Mutating a minibinder against a transposase

The target is a transposase, possibly just one domain of it.

Target sequence: MDQDMVVLARVRLLSANRRVVRGAEGLWIYRLLTQVEPETYGSKLVYVLVETSASPLLRELPEQRAALLDEALEVARSLDTSNPYRAKMLARALAARRRQTTDDHPPQPQPQPRPSEERRQQTALVEEPDRHGVRDVVSG

Starting binder, 86 residues: DKKKKERKKILEKIIDFLERIKEDDGGVEKLKQYLDKYYEYLMNKKEEDVKEVLREIIKMLEKMEEKSPNEEIKELIEEVKEIIKN

Here is the predicted structure of the unmutated complex.
């Protein structure tokens, strides 16, 4: 473990001055800090992994989404059972994996309930996962 | 080396302090940003920039201590002053 990088991650987390740093920066920070203090940072790592897996940028990259969700589940399962955020983060990661399974095996085309003449114009009603970009984040 | 190790220790102490306080005013936010500069200058061995940033950090800590007297802040100020002497 490179201690200079750990210090950098802590400084960057402080200077961002947010409850959760998101995106690639958050992944970098929380992956590193979780190695040092898993019970302190692991729930935030799970949150950011799951959020990133739902990014539109990864819509066409199922292997990358799956890898992020596998990491999220591994981290959540490794948290101590006394960690107050473990159950919530595990549930969040499992729900995201269920959405990924649906996306990888989309349901068969369903009868069109709406436009009788247009073919698919619309929403095929396909379940776009709504972006519950919830700020319901485990706070430090 | 020894000087760099001492400077990293004081950086970590300031990080530990800021992680414990919940205050989020403009002075605290600015101090957090100066820690980012301090780290950058320290790792790039910019000696004069390191000392300049440490002087600014002292000013910010003194302002915080004046607003809310705190023995931990007083100790941090003295430690940073010692680091500048090296």
């Amino acid at each position: 473990m490179d201690q200079d990088m750990v210090v950098l991650a802590r400084v960057r987390l402080l200077s961002a001055n947010r409850r959760v740093v998101r995106g690639a920066e958050g992944l970098w920070i929380y992956r590193l800090l979780t190695q040092v203090e898993p019970e302190t940072y692991g729930s935030k790592l799970v949150y950011v992994l799951v959020e990133t897996s739902a990014s539109p940028l990864l819509r066409e990259l199922p292997e990358q989404r799956a890898a992020l969700l596998d990491e999220a589940l591994e981290v959540a399962r490794s948290l101590d059972t006394s960690n107050p955020y473990r159950a919530k983060m595990l549930a969040r990661a499992l729900a995201a994996r269920r959405r990924q399974t649906t996306d990888d095996h989309p349901p068969q085309p369903q009868p069109q309930p709406r436009p009788s003449e247009e073919r698919r114009q619309q929403t095929a009603l396909v379940e776009e996962p709504d972006r519950h970009g919830v700020r319901d984040v485990v706070s430090g | 080396d020894k000087k760099k190790k001492e400077r990293k220790k004081i950086l970590e102490k300031i990080i530990d302090f800021l992680e414990r306080i919940k205050e989020d005013d403009g002075g605290v936010e600015k101090l957090k940003q100066y820690l980012d500069k301090y780290y950058e200058y320290l790792m790039n061995k910019k000696e004069e920039d390191v000392k300049e940033v440490l002087r600014e950090i002292i000013k910010m800590l003194e302002k915080m201590e004046e607003k809310s007297p705190n023995e931990e802040i007083k100790e941090l100020i003295e430690e940073v002053k010692e680091i500048i002497k090296n």

All structures here are computed rather than measured, as is every call on whether a mutation strengthens, weakens or maintains binding.

Step 1 is L18I+K32Y. The binder's Leu18, in helix 1, and Lys32, in helix 2, both rest against target Leu14. The short version: much worse predicted binding than the starting design, which remains the baseline. The variant has no reliable docked position. A reshaped side chain on one side of Leu14 and a bulky ring on the other may crowd it, but either mutation could be responsible.

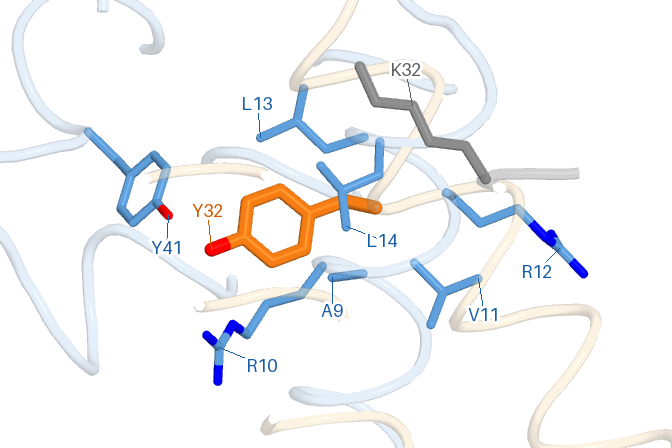
K32Y near target Val11, Leu14 and Tyr41, with the old side chain in gray, the new one in orange and target residues in blue. Throughout, dashed lines are the polar contacts of just the one model drawn; the description keeps to bonds found in a majority of the models.

Step 2 tries L11I in helix 1, where the binder's leucine contacts target Val7. The L11I variant is expected to bind far less tightly than the baseline and is dropped. No convincing complex emerges. Isoleucine is just as hydrophobic but branches next to the backbone, so shape or helix preference probably matters here.

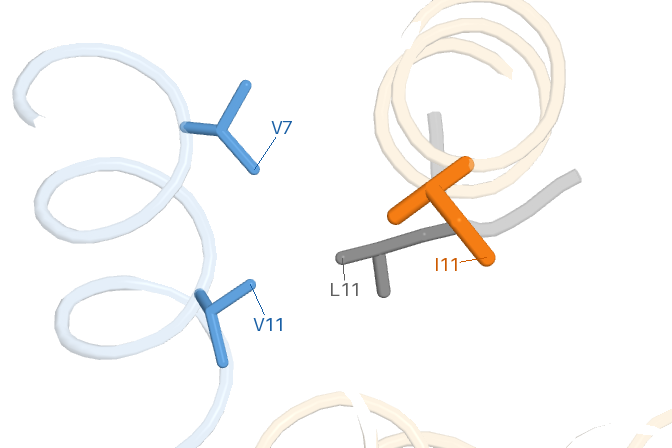
L11I with target Val7 and Val11.

Step 3 scores I15T. Binder Ile15, in helix 1, lies across target Arg10, Val11 and Leu14. Verdict: a large predicted loss, so the baseline stands. The binder's placement becomes uncertain. Threonine is smaller and carries a hydroxyl, which likely makes it a poor cover for this mostly nonpolar patch.

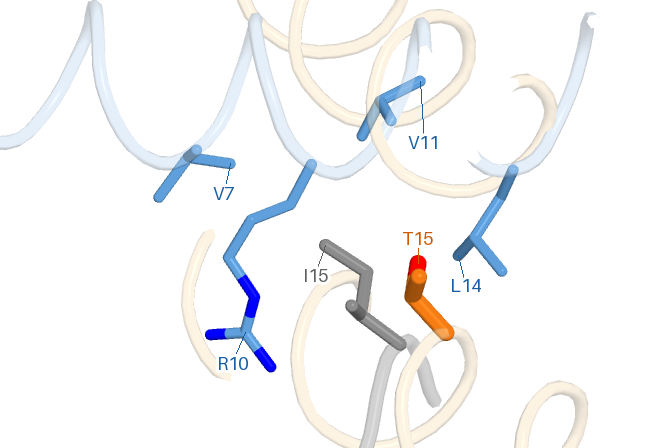
I15T among target Val7, Arg10, Val11 and Leu14.

Step 4 combines K8E+E19Y+D24A. In binder helix 1, Lys8 forms a salt bridge with target Asp4, while Glu19 forms one with target Arg10 and also touches Leu14. Binder Asp24, in a loop, hydrogen-bonds to target Asn17. The short version: binding is predicted to be far weaker, and nothing is kept. There is no dependable complex to inspect. Giving up both salt bridges and a hydrogen bond, while putting an acid near the target's Asp4, could explain it, though the effects cannot be separated.

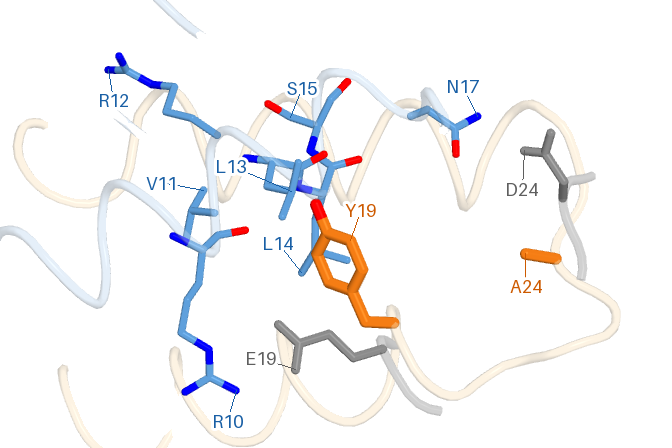
E19Y+D24A near target Arg10, Leu14 and Asn17.

Step 5 is K32L+Y39W, both in helix 2. Binder Lys32 contacts target Leu14, and binder Tyr39 lies against target Val7 and Leu8 while hydrogen-bonding to the backbone of Asp4. This variant should, by prediction, bind much less tightly than the baseline, and it is discarded. Its docking is unresolved. Tryptophan lacks the tyrosine hydroxyl and needs more room, a plausible cost, but Leu32 may contribute too.

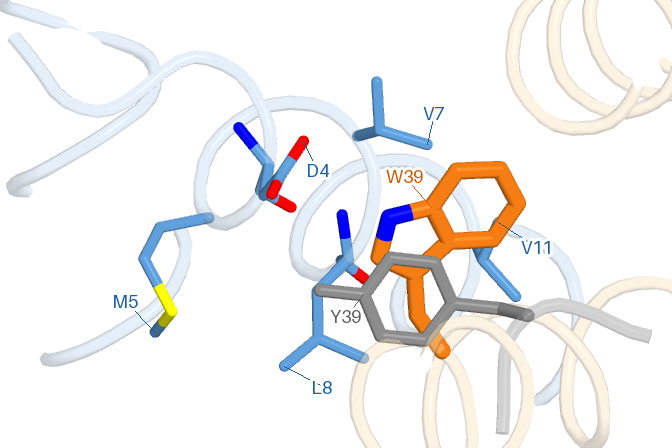
Y39W beside target Asp4, Val7 and Leu8.

Step 6 scores I15L+E19D+L35Y. Binder Ile15 covers target Arg10, Val11 and Leu14, and binder Glu19 pairs with Arg10 and touches Leu14. The binder's Leu35, in helix 2, only grazes target Val11 and Leu14. Verdict: a large computed loss, with no change of baseline. The model finds no trustworthy arrangement. Even the two conservative mutations alter shape or reach, and the new tyrosine may not fit, so all three are suspects.

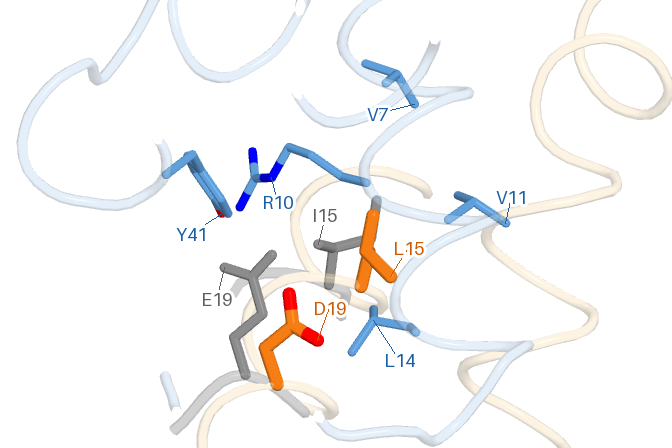
I15L+E19D near target Arg10, Val11 and Leu14.

Step 7 is E12V+K32A+E40D. Binder Glu12, in helix 1, contacts target Val7. In helix 2, binder Lys32 contacts target Leu14, and binder Glu40 has no consistent partner. The short version: better predicted binding, and this becomes the baseline. The binder shifts on the target. Its Ala32 now sits against target Leu14 and Ser15, its Val12 brushes target Val7 and Arg10, and its Asp40 still makes no lasting contact. A small residue at 32 may let helix 2 settle closer, although this step cannot apportion the credit.

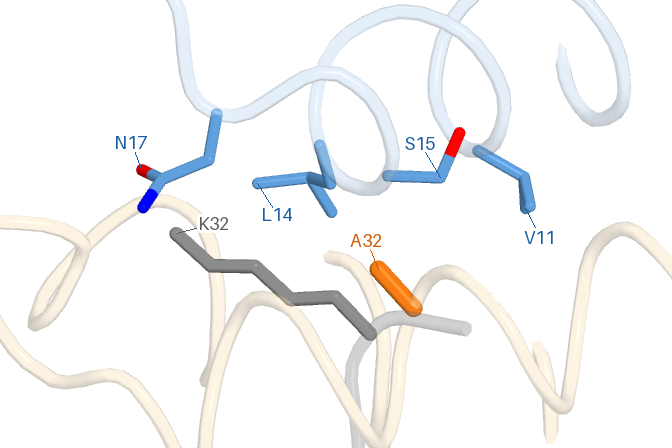
K32A with target Val11, Leu14, Ser15 and Asn17.

Step 8 tests E29G in helix 2. In the new baseline, binder Glu29 lies against target Ser15 and Asn17 and hydrogen-bonds to the latter. The E29G variant is predicted to bind far less tightly, so it is set aside. It cannot be placed with confidence. Glycine has no side chain to reach the target and may also loosen the helix.

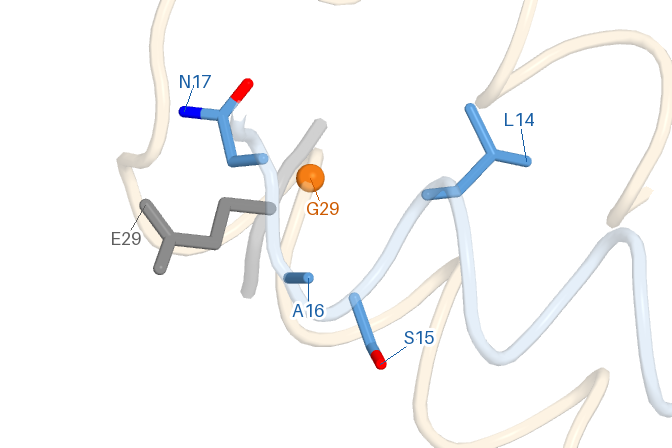
E29G near target Ser15, Ala16 and Asn17.

Step 9 scores I15K+E29D. Binder Ile15 now contacts target Arg10 and Val11, and binder Glu29 meets target Ser15 and Asn17. Verdict: a large predicted loss, and neither mutation is kept. No clear binding mode remains. Lysine would bring positive charge into a nonpolar contact beside the target's arginine, and aspartate may be too short at 29. Either could be enough.

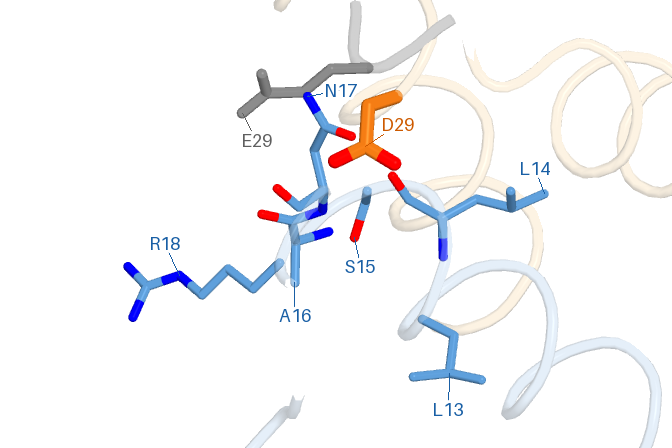
E29D near target Ser15, Asn17 and Arg18.

Step 10 is D16E+E19H, both in helix 1. Binder Asp16 and Glu19 each form a salt bridge with target Arg10, and Glu19 also touches target Leu14. The short version: binding is expected to be much worse, so the baseline holds. The modelled complex is unreliable. Histidine removes one negative charge and glutamate moves the other, which may spoil the pairing with the arginine.

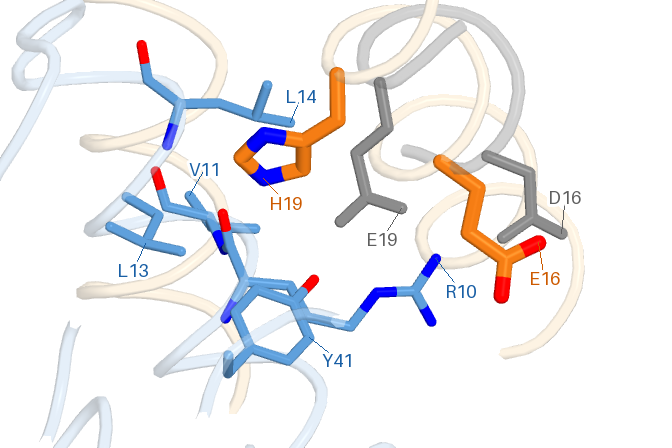
D16E+E19H around target Arg10 and Leu14.

Step 11 tries D16K+E19N+Y39W. This replaces the binder's two acids at target Arg10, along with the tyrosine that contacts target Val7, Leu8 and the Asp4 backbone. The variant is expected to bind far less tightly than the baseline and is rejected. Again the docking is uncertain. Arg10 would face a like charge and a neutral amide, probably a poor exchange, while the tryptophan's share is unknown.

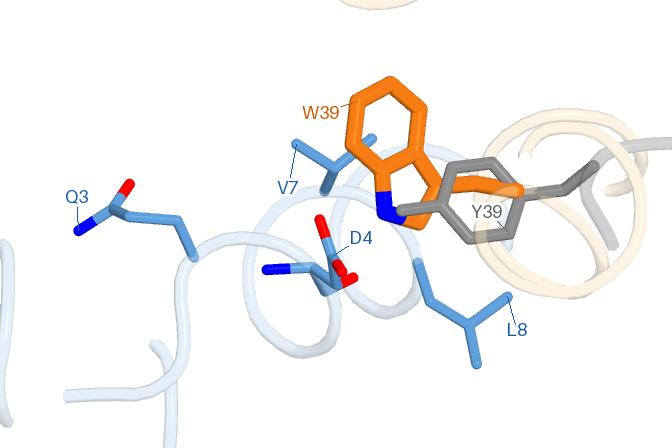
Y39W with target Gln3, Asp4, Val7 and Leu8.

Step 12 scores E19Y+L35V. Binder Glu19 engages target Arg10 and Leu14, whereas binder Leu35 only skims target Val11. Verdict: a large computed loss, and the pair is dropped. No well-defined complex results. Tyrosine cannot replace the salt bridge, and valine might weaken helix 2. Every variant altering Glu19 has fared badly, but always with other mutations present.

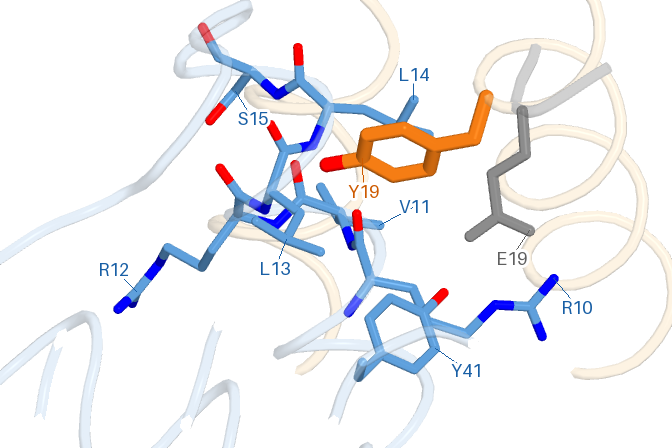
E19Y near target Arg10, Leu14 and Tyr41.

Step 13 is E29K, reversing the charge of the binder residue that contacts target Ser15 and hydrogen-bonds to Asn17. The short version: better computed binding, and the mutation joins the baseline. Binder Lys29 hydrogen-bonds to the backbone of target Ala16, and binder Asp36 gains contact with target Ser15. Lysine's long, flexible chain can deliver a donor to a backbone carbonyl. Together with the glycine and aspartate variants, this suggests that position 29 needs reach and can do without negative charge.

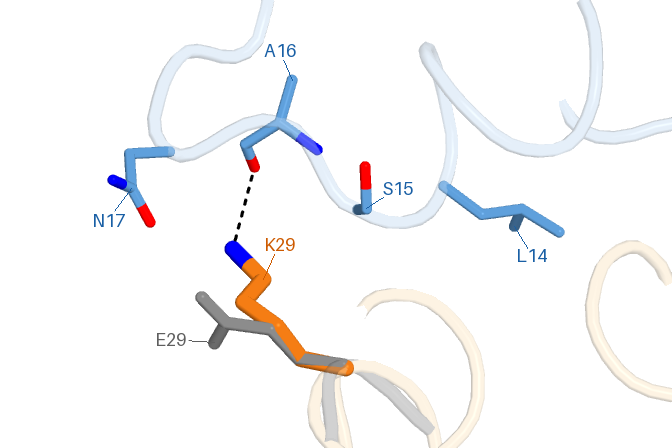
E29K with target Ser15, Ala16 and Asn17.

Step 14 tests L18F, at the helix 1 leucine that rests on target Leu14. The L18F variant should bind much less tightly than the baseline, according to the model, and is not kept. Binder Phe18 hardly reaches Leu14. New contacts appear from binder Leu11, Ile15 and Tyr39 to target Val7, Leu14 and Asp4, respectively. However, binder Lys29 loses its bond to target Ala16, and binder Gln33 and Asp36 lose their contact and hydrogen bond with target Ser15. The ring seems to fit poorly and disturb the seating of helix 2.

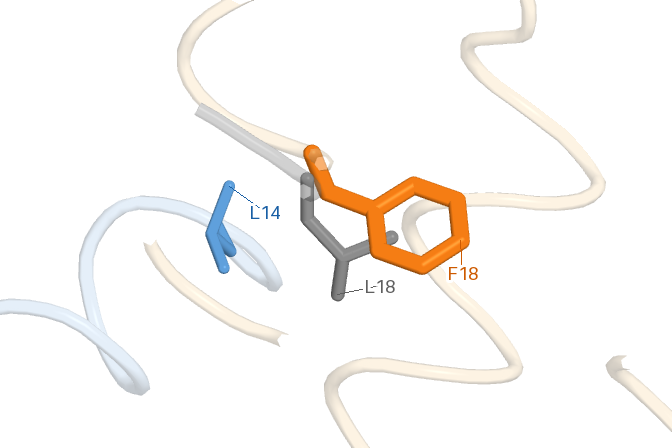
L18F beside target Leu14.

Step 15 scores V12E, restoring the starting residue where binder Val12 brushes target Val7 and Arg10. Verdict: a predicted loss, and valine stays. Binder Glu12 contacts target Val7, and binder Tyr39 and Met43 gain contact with target Asp4. Yet the same links to target Ser15 and Ala16 disappear as in step 14. Valine therefore appears to help in this background despite its light touch, perhaps by influencing how the whole binder sits.

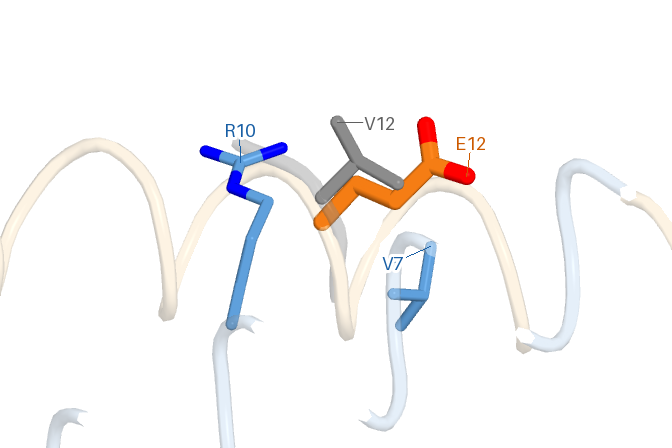
V12E with target Val7 and Arg10.

Step 16 is Q33D in helix 2, where the binder's glutamine lies against target Ser15. The short version: far worse predicted binding, leaving the baseline unchanged. The variant has no credible docked position. The mutation puts an acid one helical turn from the binder's own Asp36, and the two may repel each other near Ser15.

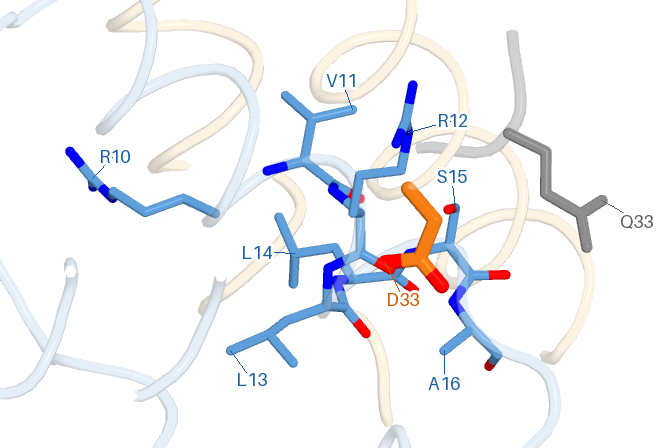
Q33D near target Arg12, Leu14 and Ser15.

Step 17 tries D25P, at a binder loop residue with no regular target contact. The D25P variant is predicted to bind far less tightly than the baseline and is discarded. Its placement is uncertain, and the contacts offer no explanation. Proline may distort the loop leading into helix 2.

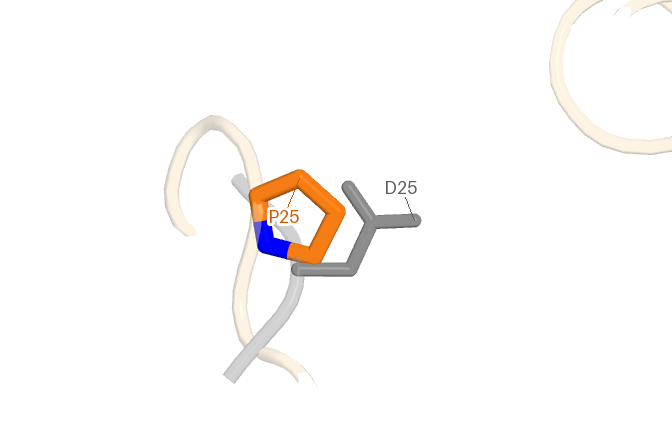
D25P, with no target residue close enough to be drawn.

Step 18 scores Q33D+D36L, both in helix 2. Binder Gln33 contacts target Ser15. Binder Asp36 touches target Val11, Arg12 and Ser15, with a salt bridge to Arg12 and a hydrogen bond to Ser15. Verdict: a predicted gain, and both mutations enter the baseline. Binder Leu36 lies against target Val11 and Arg12, while binder Asp33 takes over hydrogen bonding to Ser15. Binder Lys29 trades the backbone of target Ala16 for that of Ser15 and touches Asn17, and binder Leu11 picks up target Val7.

Since Q33D alone fared badly, Leu36 is what turns the result around. It plausibly removes the repulsion between neighboring acids and offers a nonpolar surface worth more than the lost salt bridge. D36L is never tested alone, so whether Asp33 adds anything remains open.

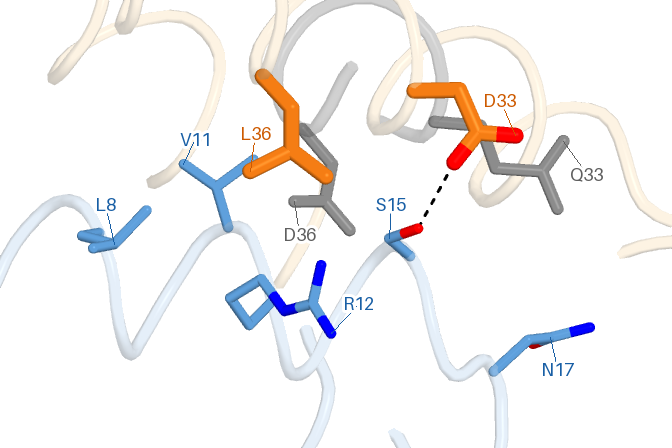
Q33D+D36L with target Val11, Arg12, Ser15 and Asn17.

Step 19 is I15T+D24H+N86M. Binder Ile15 contacts target Arg10 and Val11, while the binder's loop residues Asp24 and Asn86 have no stable partners at this stage. The short version: binding is expected to be much worse, and none of the three is kept. The binder shifts, its Thr15 retains only target Arg10, and its Tyr39 loses target Val7. His24 and Met86 make no lasting contact. Threonine is the likeliest cause, given its effect alone in step 3.

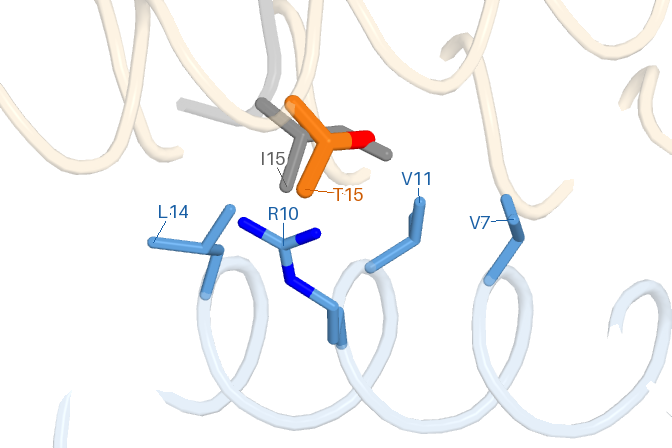
I15T near target Val7, Arg10, Val11 and Leu14.

The best design overall comes from step 18 and carries E12V+E29K+K32A+Q33D+D36L+E40D. It is predicted to bind far better than the starting design, with a confidently modelled interface.

Final binder: DKKKKERKKILVKIIDFLERIKEDDGGVKKLADYLLKYYDYLMNKKEEDVKEVLREIIKMLEKMEEKSPNEEIKELIEEVKEIIKN

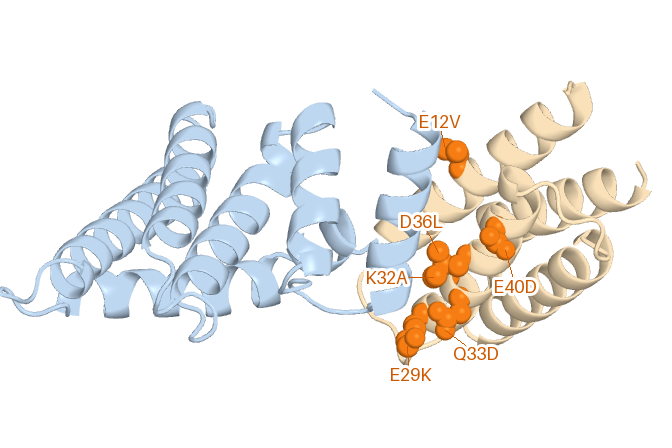
The final complex, with the target in pale blue, the binder in pale orange and side chains that differ from the start as orange spheres.

The predictions favor a binder whose two helices cover the target's nonpolar strip of Val7, Leu8, Val11 and Leu14 with closely fitted side chains. In binder helix 1, that means Leu11, Ile15 and Leu18, with valine preferred over glutamate at 12. In helix 2, it means Val28 and a small Ala32 at target Leu14, Leu36 against target Val11 and Arg12, and Tyr39 over target Val7 and Leu8, bonded to the Asp4 backbone.

Around that strip, the favored design keeps binder Lys8 and Met43 at target Asp4, and the acids Asp16 and Glu19 at target Arg10. Near target Ser15, it uses a long donor, Lys29, and an acceptor, Asp33. The support for these charged pairs and for Ala32 and Tyr39 comes from modelled contacts and combined mutations, so their individual worth is less certain.

The predictions argue against isoleucine at binder position 11, polar residues at 15, phenylalanine at 18, proline at 25, glycine at 29, and aspartates at both 33 and 36. More tentatively, they also disfavor removing the acids that face target Arg10 or putting tryptophan at binder position 39.